Side-chain recognition between a minibinder and a CutC family protein

The target was a CutC family protein (PF03932) from Gammaproteobacteria, and the starting design was a helical minibinder of 91 residues. Every structure and every effect on binding described here was predicted by computation, and none was measured.

Target sequence: MKSKLEVCIDSISGLEACINGKADRIELCSSLELGGLTPSDELMKLASEVNIPCRVMIRPKKGSFEYSSGDLHQMFDDIDKARSYNFDGVVFGATLLNGELDQEFLGQLIRYSDGIKKTLHRAVDTIPKTIEAVEIAINLGFDTILSSGGYETVMEGLAVLKEMQQRASGRIEIMPGSGINPQNISEILSDCHFAWLHSSCSIHRQNRKITDSQTIKEIKTAINV

Starting design: MTLTPERRRAIVDLLARIVDESEGLSDAERKLFRILYSEIKRWFIQGTPEDREEALEKLEEFRERMIRTGLASEEDLELVDEVIAYARSQR

The predicted pose of the binder on its target:
Amino acid sequence: MKSKLEVCIDSISGLEACINGKADRIELCSSLELGGLTPSDELMKLASEVNIPCRVMIRPKKGSFEYSSGDLHQMFDDIDKARSYNFDGVVFGATLLNGELDQEFLGQLIRYSDGIKKTLHRAVDTIPKTIEAVEIAINLGFDTILSSGGYETVMEGLAVLKEMQQRASGRIEIMPGSGINPQNISEILSDCHFAWLHSSCSIHRQNRKITDSQTIKEIKTAINV
Amino acid sequence: MTLTPERRRAIVDLLARIVDESEGLSDAERKLFRILYSEIKRWFIQGTPEDREEALEKLEEFRERMIRTGLASEEDLELVDEVIAYARSQR
């Protein structure tokens, strides 16, 4: 079974690149330079008119993944907005001051987003033992974990990602993300099947990063080899 | 000044090992090492200027705590110092 590609974007031109490159799913964000925040209403509206499944980042502030009750209410509002556009799902993550996943907070978001898909994002890469996120995410009700295995990039964390997929045993999807490009797809998929891969598919042009449809196409080609 | 992929992996492995070894310490020390680890890793994951400044402060505290608790070799401290120098060079 062939892997699929989720592309994260934070702009209208990124949305166009996903259409032209035939991305299998989109992660909608704003401010990817800050790790991805909740997308603008304008980008959500435009993405809702495109026939590509989308998952919406629910992240109200830059910096840490520790949230207040005010943040929780903002995240509820953002989930309501995403639901109003009938998107595939939402993306979130939360940690306690001690660095562990905030299971109570995540549980509240899970219950509030009942009926749509949920990705636990790379907050898992900041916890002391990333492998422990697998059982936690399953028990909470996430369908997907987006992770680089606790390291900066997938290639550095590949051994941990394979362990996470084995531990998941089909109960949750482990989706590798960070540093995936056409040149490393073969190695990522060599000994372990990942149904989903995640990439920004960006290139540098005139000192800024832009989503590149040719890169999307090249990754999808590399997946099919 | 850059950190090689090998050095970036090495610092993450060092931090994880120290957190594991801190399990034999007081609750306060364990919690502190976990906080410092998570915030330093966030800089590596997200890489923003704000994350770098927070991580630099935490790296310096992590270093001090490794000395105080005896959990680090001289070689470990040299690696941490290399990362601190890198963080400062990115300011």

The binder lay with its first two helices against a surface formed largely by target loops. On helix 1, R8 and D20 made salt bridges with target E152 and K129, while R9, V12 and D13 gathered around target Y151. Helix 2 ran from R34, beside target E100 and P128, to Q46, beside target R59 and G63. Along the way, Y37, S38 and K41 hydrogen-bonded to the target's backbone. Beyond this helix, T48 rested on target L34, and E50 of helix 3 paired with target K62.

Mutations always refer to the binder. Each design was made from, and compared with, the best one so far, called the reference.

Design 1. R34Q changed an arginine on helix 2 that formed a salt bridge with target E100 and lay against P128. The mutation was predicted to strengthen binding, and the design became the reference. Glutamine kept the P128 contact, hydrogen-bonded to E100 and added a hydrogen bond to the backbone of target N98. Binder D13 also gained packing against target Y151. A shorter side chain whose amide can both donate and accept hydrogen bonds probably fitted this loop well enough to make up for the lost charge pair.

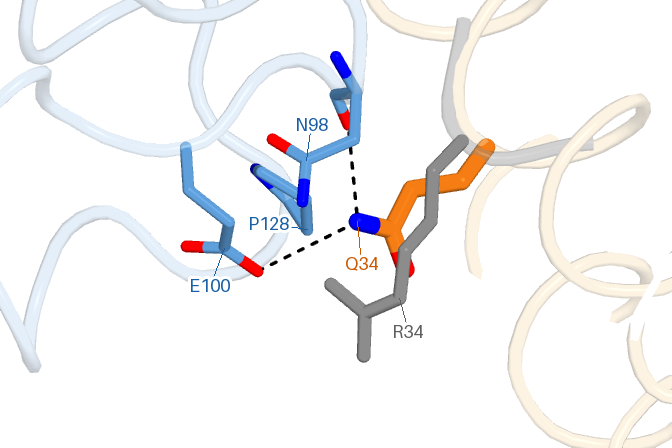
R34Q beside target N98, E100 and P128, with the old side chain in gray, the new one in orange and target residues in blue. Throughout, dashed lines are the polar contacts of just the one model drawn; the text goes by what most predictions agree on, which may be fewer bonds.

Design 2. P5E+D13N altered helix 1, where P5 only grazed target E156 and D13 both hydrogen-bonded to and packed against target Y151. The modelled interaction got weaker. E5 brought a negative charge up against E156, and N13 kept the hydrogen bond to Y151 without the packing. Binder R8 lost its packing on target E152, and Q34 its contacts with N98 and P128. Repulsion between the glutamates was a plausible cause, but the mutations were not tested separately.

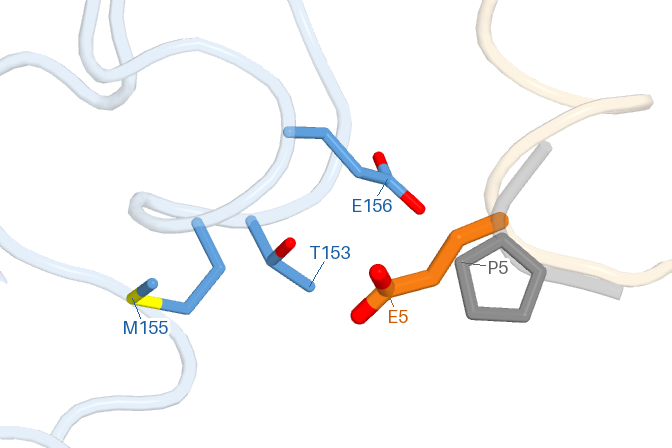
P5E near target T153, M155 and E156.

Design 3. K41I replaced a lysine on helix 2 that hydrogen-bonded to the backbone of target D125, I127 and G150 and packed against T126 and G150. The calculation strongly disfavored the change and gave no reliable placement of the binder. Backbone carbonyl oxygens accept hydrogen bonds, and lysine can reach into a cluster of them with a charged donor. Isoleucine, shorter and nonpolar, presumably left them without a partner.

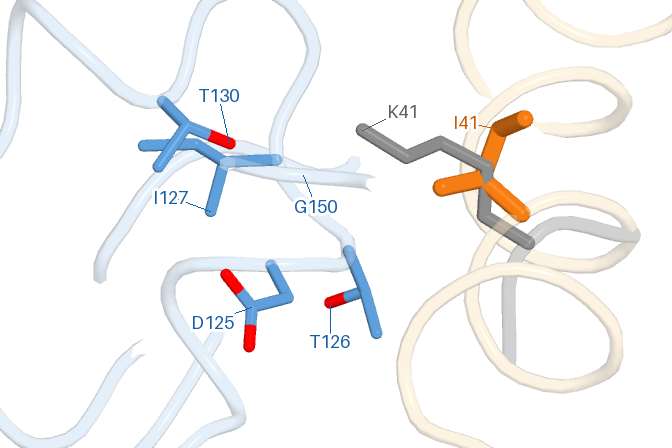
K41I laid onto the reference pose, among target D125, T126, I127 and G150.

Design 4. R8Y exchanged the helix 1 arginine that formed salt bridges with target E152 and E156 and packed against E152. This design came out far behind in the prediction, and its position on the target was uncertain. Tyrosine can donate a hydrogen bond, but it lacks the positive charge that probably made arginine suit these neighboring glutamates.

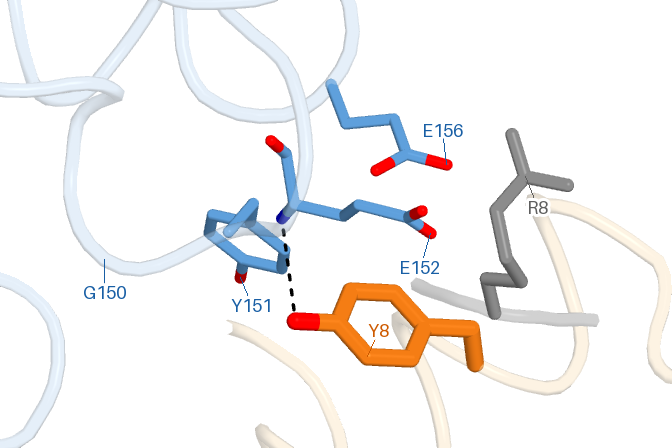
R8Y with target G150, Y151, E152 and E156.

Design 5. Q34L+R42A changed two positions on helix 2. Q34 had hydrogen-bonded to target N98 and E100 and touched P128, while R42 had lain along target G63 and S64. Together the mutations were predicted to destabilize the complex severely. The leucine retained only the P128 contact, and the alanine touched target T126 instead of the G63 loop. Elsewhere, binder I35 lost contact with N98, and the hydrogen bonds from K41 to target G150 and from Q46 to target R59 disappeared. Polar contacts thus seemed to have loosened along the helix, though the blame could not be divided between the mutations.

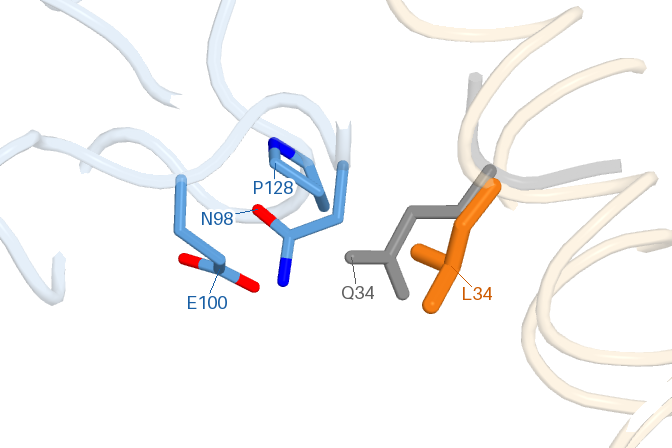
Q34L beside target N98, E100 and P128.

Design 6. I35V removed a methyl group from a helix 2 residue that packed against target L97 and N98. Predicted binding was essentially unchanged, and the reference was kept. Valine still touched N98 but no longer reached L97, which suggested that the L97 contact contributed little.

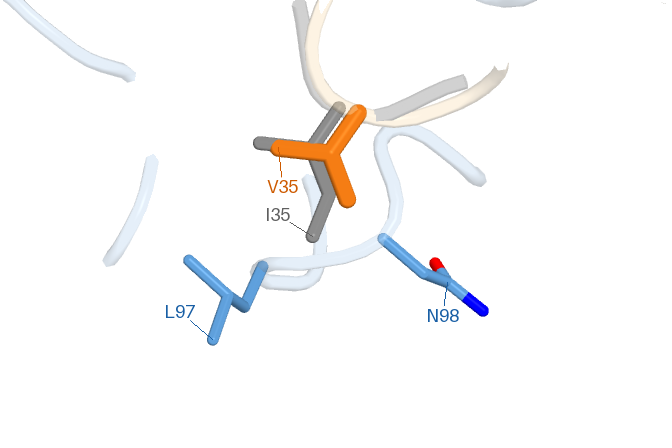
I35V next to target L97 and N98.

Design 7. R8L put leucine in place of the arginine paired with target E152 and E156. The modelled interaction got much weaker, and no dependable binding arrangement emerged. Leucine sits well in a helix but offers carboxylates neither a charge nor a hydrogen bond. Since aromatic and aliphatic replacements had fared alike, the likely requirement was arginine's charged tip.

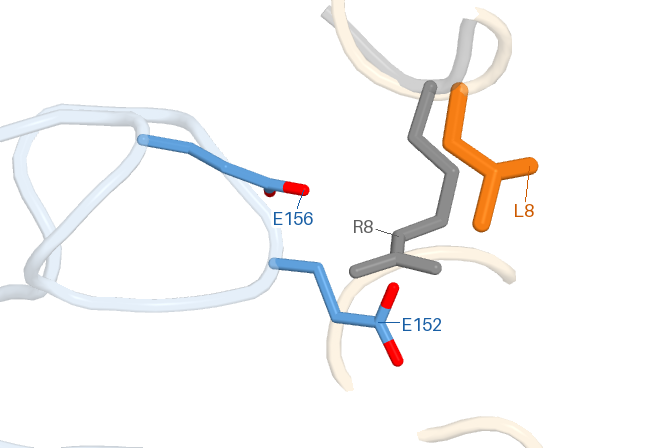
R8L with target E152 and E156.

Design 8. K41L substituted leucine for the lysine that bonded to the backbone of target D125, I127 and G150. It was predicted to weaken binding greatly, and the binder could not be placed with confidence. Leucine lacks the branching next to the backbone that makes isoleucine less comfortable in a helix, so that feature was unlikely to explain Design 3. The loss common to both was the long side chain and its ammonium group.

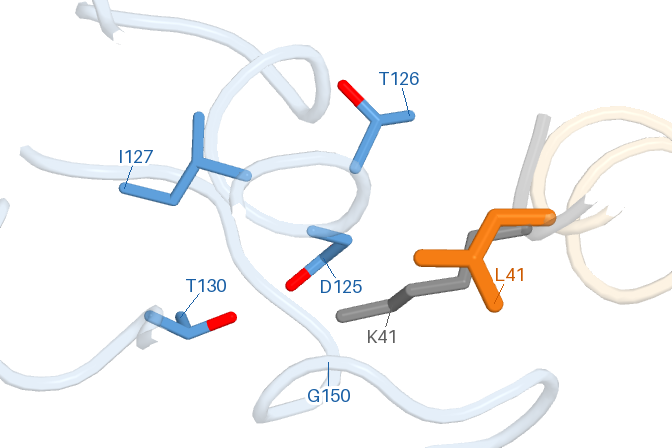
K41L among target D125, T126, I127 and G150.

Design 9. E50W replaced the helix 3 glutamate that formed a salt bridge with target K62. The design came out behind in the prediction. Tryptophan settled against target L34, and binder R42 picked up contacts with target F65 and T126. However, the salt bridge was gone, as were the hydrogen bonds from Q34, K41 and Q46 to target N98, G150 and R59, respectively. The added packing apparently did not repay the lost polar contacts.

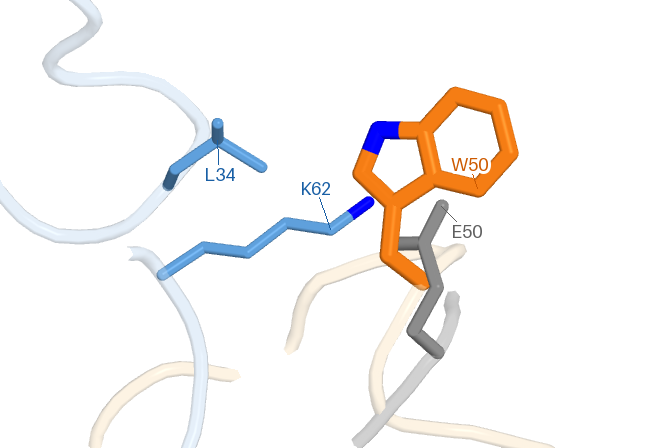
E50W near target L34 and K62.

Design 10. Q34Y placed an aromatic ring where glutamine had hydrogen-bonded to target N98 and E100 and rested on P128. The change was heavily disfavored by the calculation, which left the docking of the binder unresolved. Arginine and glutamine, both flexible and polar, had been accommodated here. A broad, rigid ring probably could not present its hydroxyl to the same partners, and leucine in Design 5 had offered no polar group at all.

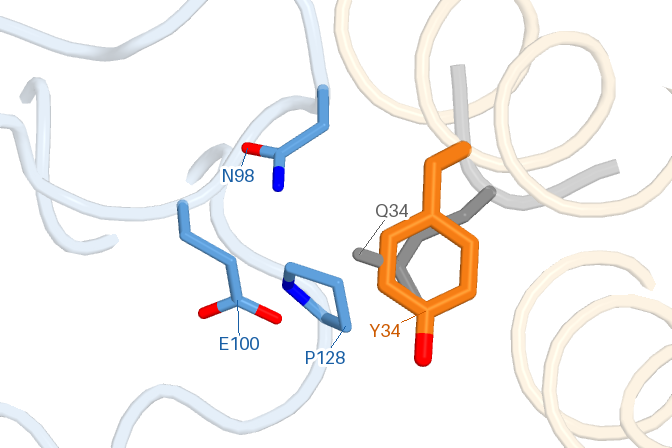
Q34Y beside target N98, E100 and P128.

Design 11. S38R enlarged a small residue on helix 2 that hydrogen-bonded to the backbone of target T126. The mutation was predicted to destabilize the complex markedly. Arginine formed a salt bridge with target E66, hydrogen-bonded to the backbone of L97 and packed against L97 and G99, while binder I45 gained contact with target Y151. Against this, the T126 bond was lost, Q34 parted from N98 and P128, and R8 no longer packed against E152. The long side chain may have found its new partners only by shifting the binder out of a better fit.

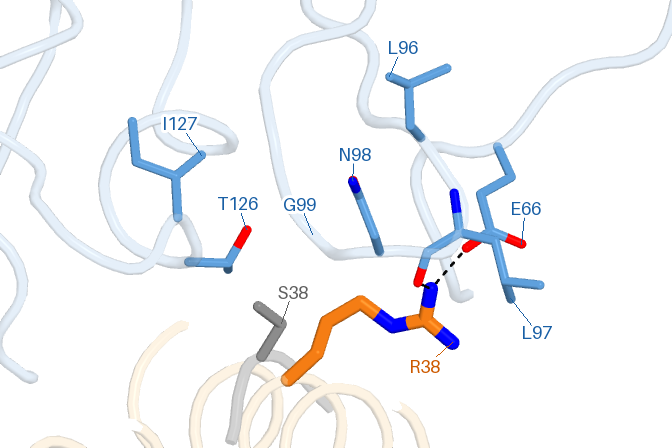
S38R with target E66, L97, G99 and T126.

Design 12. R42E reversed the charge of the helix 2 residue lying along target G63 and S64. The modelled interaction became far weaker, with no trustworthy pose. Arginine had made no salt bridge, so its contacts did not fully explain the size of the effect. Its length may have mattered for covering the loop, a reading consistent with the alanine of Design 5, and a carboxylate may also have been unwelcome near backbone oxygens.

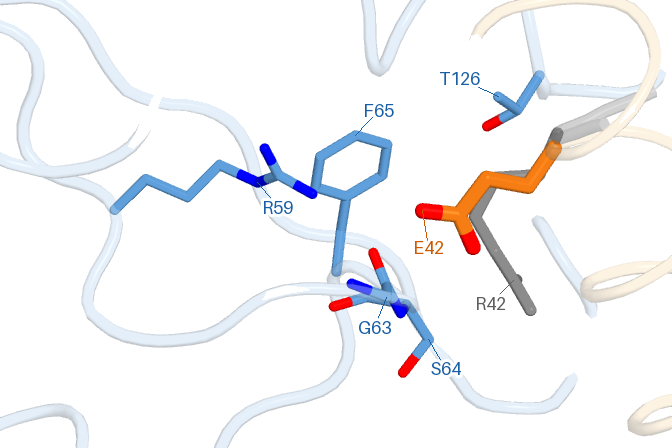
R42E near target R59, G63, S64 and F65.

Design 13. D20L replaced the helix 1 aspartate that formed a salt bridge with target K129. The calculation disfavored it. Leucine packed against target P128 and K129, but the backbone hydrogen bonds from Q34 to target N98 and from K41 to target I127 were lost. As at position 50, nonpolar contact seemed a poor exchange for an acid paired with a target lysine.

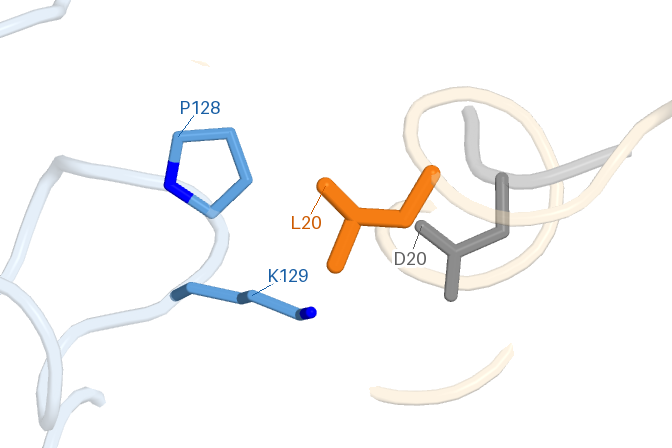
D20L against target P128 and K129.

Design 14. K31L+E39I made two charged residues on helix 2 hydrophobic, neither of which had been in consistent contact with the target. The pair was predicted to stabilize the complex, and this design became the reference. L31 packed against target N98, while I39 remained without a regular partner. The new contact, gained without giving up an interface salt bridge, may have helped. An indirect effect of I39 was also possible, so neither mutation could be credited alone.

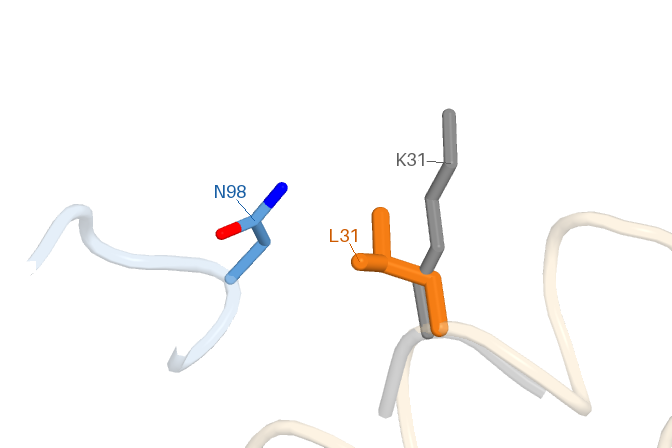
K31L next to target N98.

Design 15. K41N put a small amide in place of the lysine, which in the new reference hydrogen-bonded to the backbone of target D125 and G150 and packed against T126 and G150. The design fell far behind in the prediction and had no well-defined position on the target. Asparagine can donate hydrogen bonds, so polarity alone was apparently insufficient. Together with the isoleucine and leucine results, this pointed to a need for lysine's reach, its charge or both.

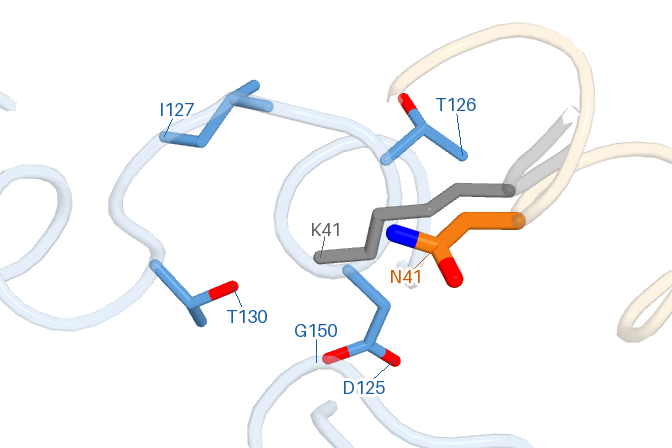
K41N among target D125, T126, I127 and G150.

Design 16. E23K reversed the charge of a helix 1 residue that had no lasting contact with the target. It was predicted to strengthen binding, and the design became the reference. The new lysine lay close to target K129, an arrangement that would ordinarily be repulsive. The contacts did not explain the gain.

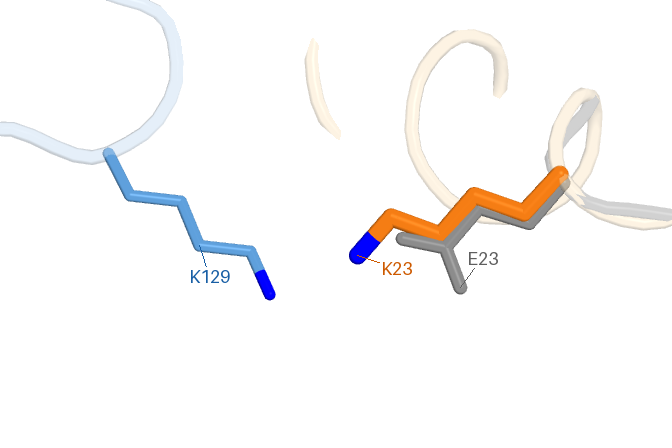
E23K near target K129.

Design 16 was the best overall, carrying E23K+K31L+R34Q+E39I. It came out far ahead of the starting design in the prediction, and its interface was modelled with confidence.

Final design: MTLTPERRRAIVDLLARIVDESKGLSDAERLLFQILYSIIKRWFIQGTPEDREEALEKLEEFRERMIRTGLASEEDLELVDEVIAYARSQR

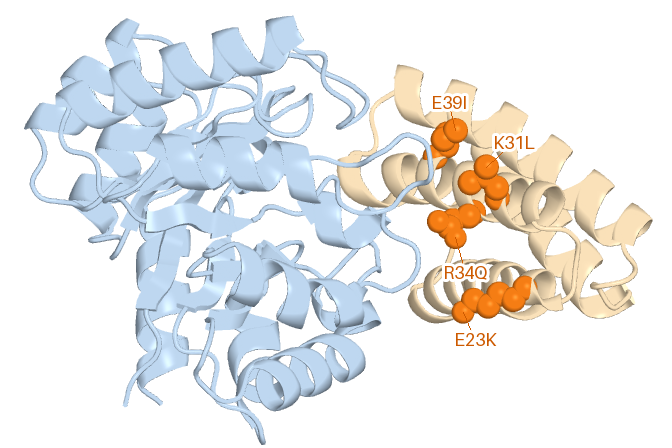
The final complex, with the target in pale blue, the binder in pale orange and the side chains that differ from the start as orange spheres.

For this target, the predictions favored an interface carried by long, positively charged binder side chains: lysine at 41 reaching the target backbone at D125 and G150, arginine at 8 facing E152 and E156, and arginine at 42 along G63 and S64. At binder position 34 they favored a flexible polar residue, with glutamine ahead of arginine for the site at target N98 and E100. Acids were preferred at 20 and 50, opposite target K129 and K62, and a small serine over arginine at 38. Either isoleucine or valine served at 35. Leucine at 31 with isoleucine at 39 was favored as a pair, and lysine at 23 for no evident reason. Binder R9, V12 and D13 around target Y151, and Y37, I45, Q46 and T48 further along, completed the modelled interface, although their individual worth was not established.

The calculations argued against trading salt bridges or hydrogen bonds for hydrophobic contact, shortening the side chain at 41, reversing the charge at 42 and adding bulk at 38. Less certainly, they also argued against placing an acid next to target E156.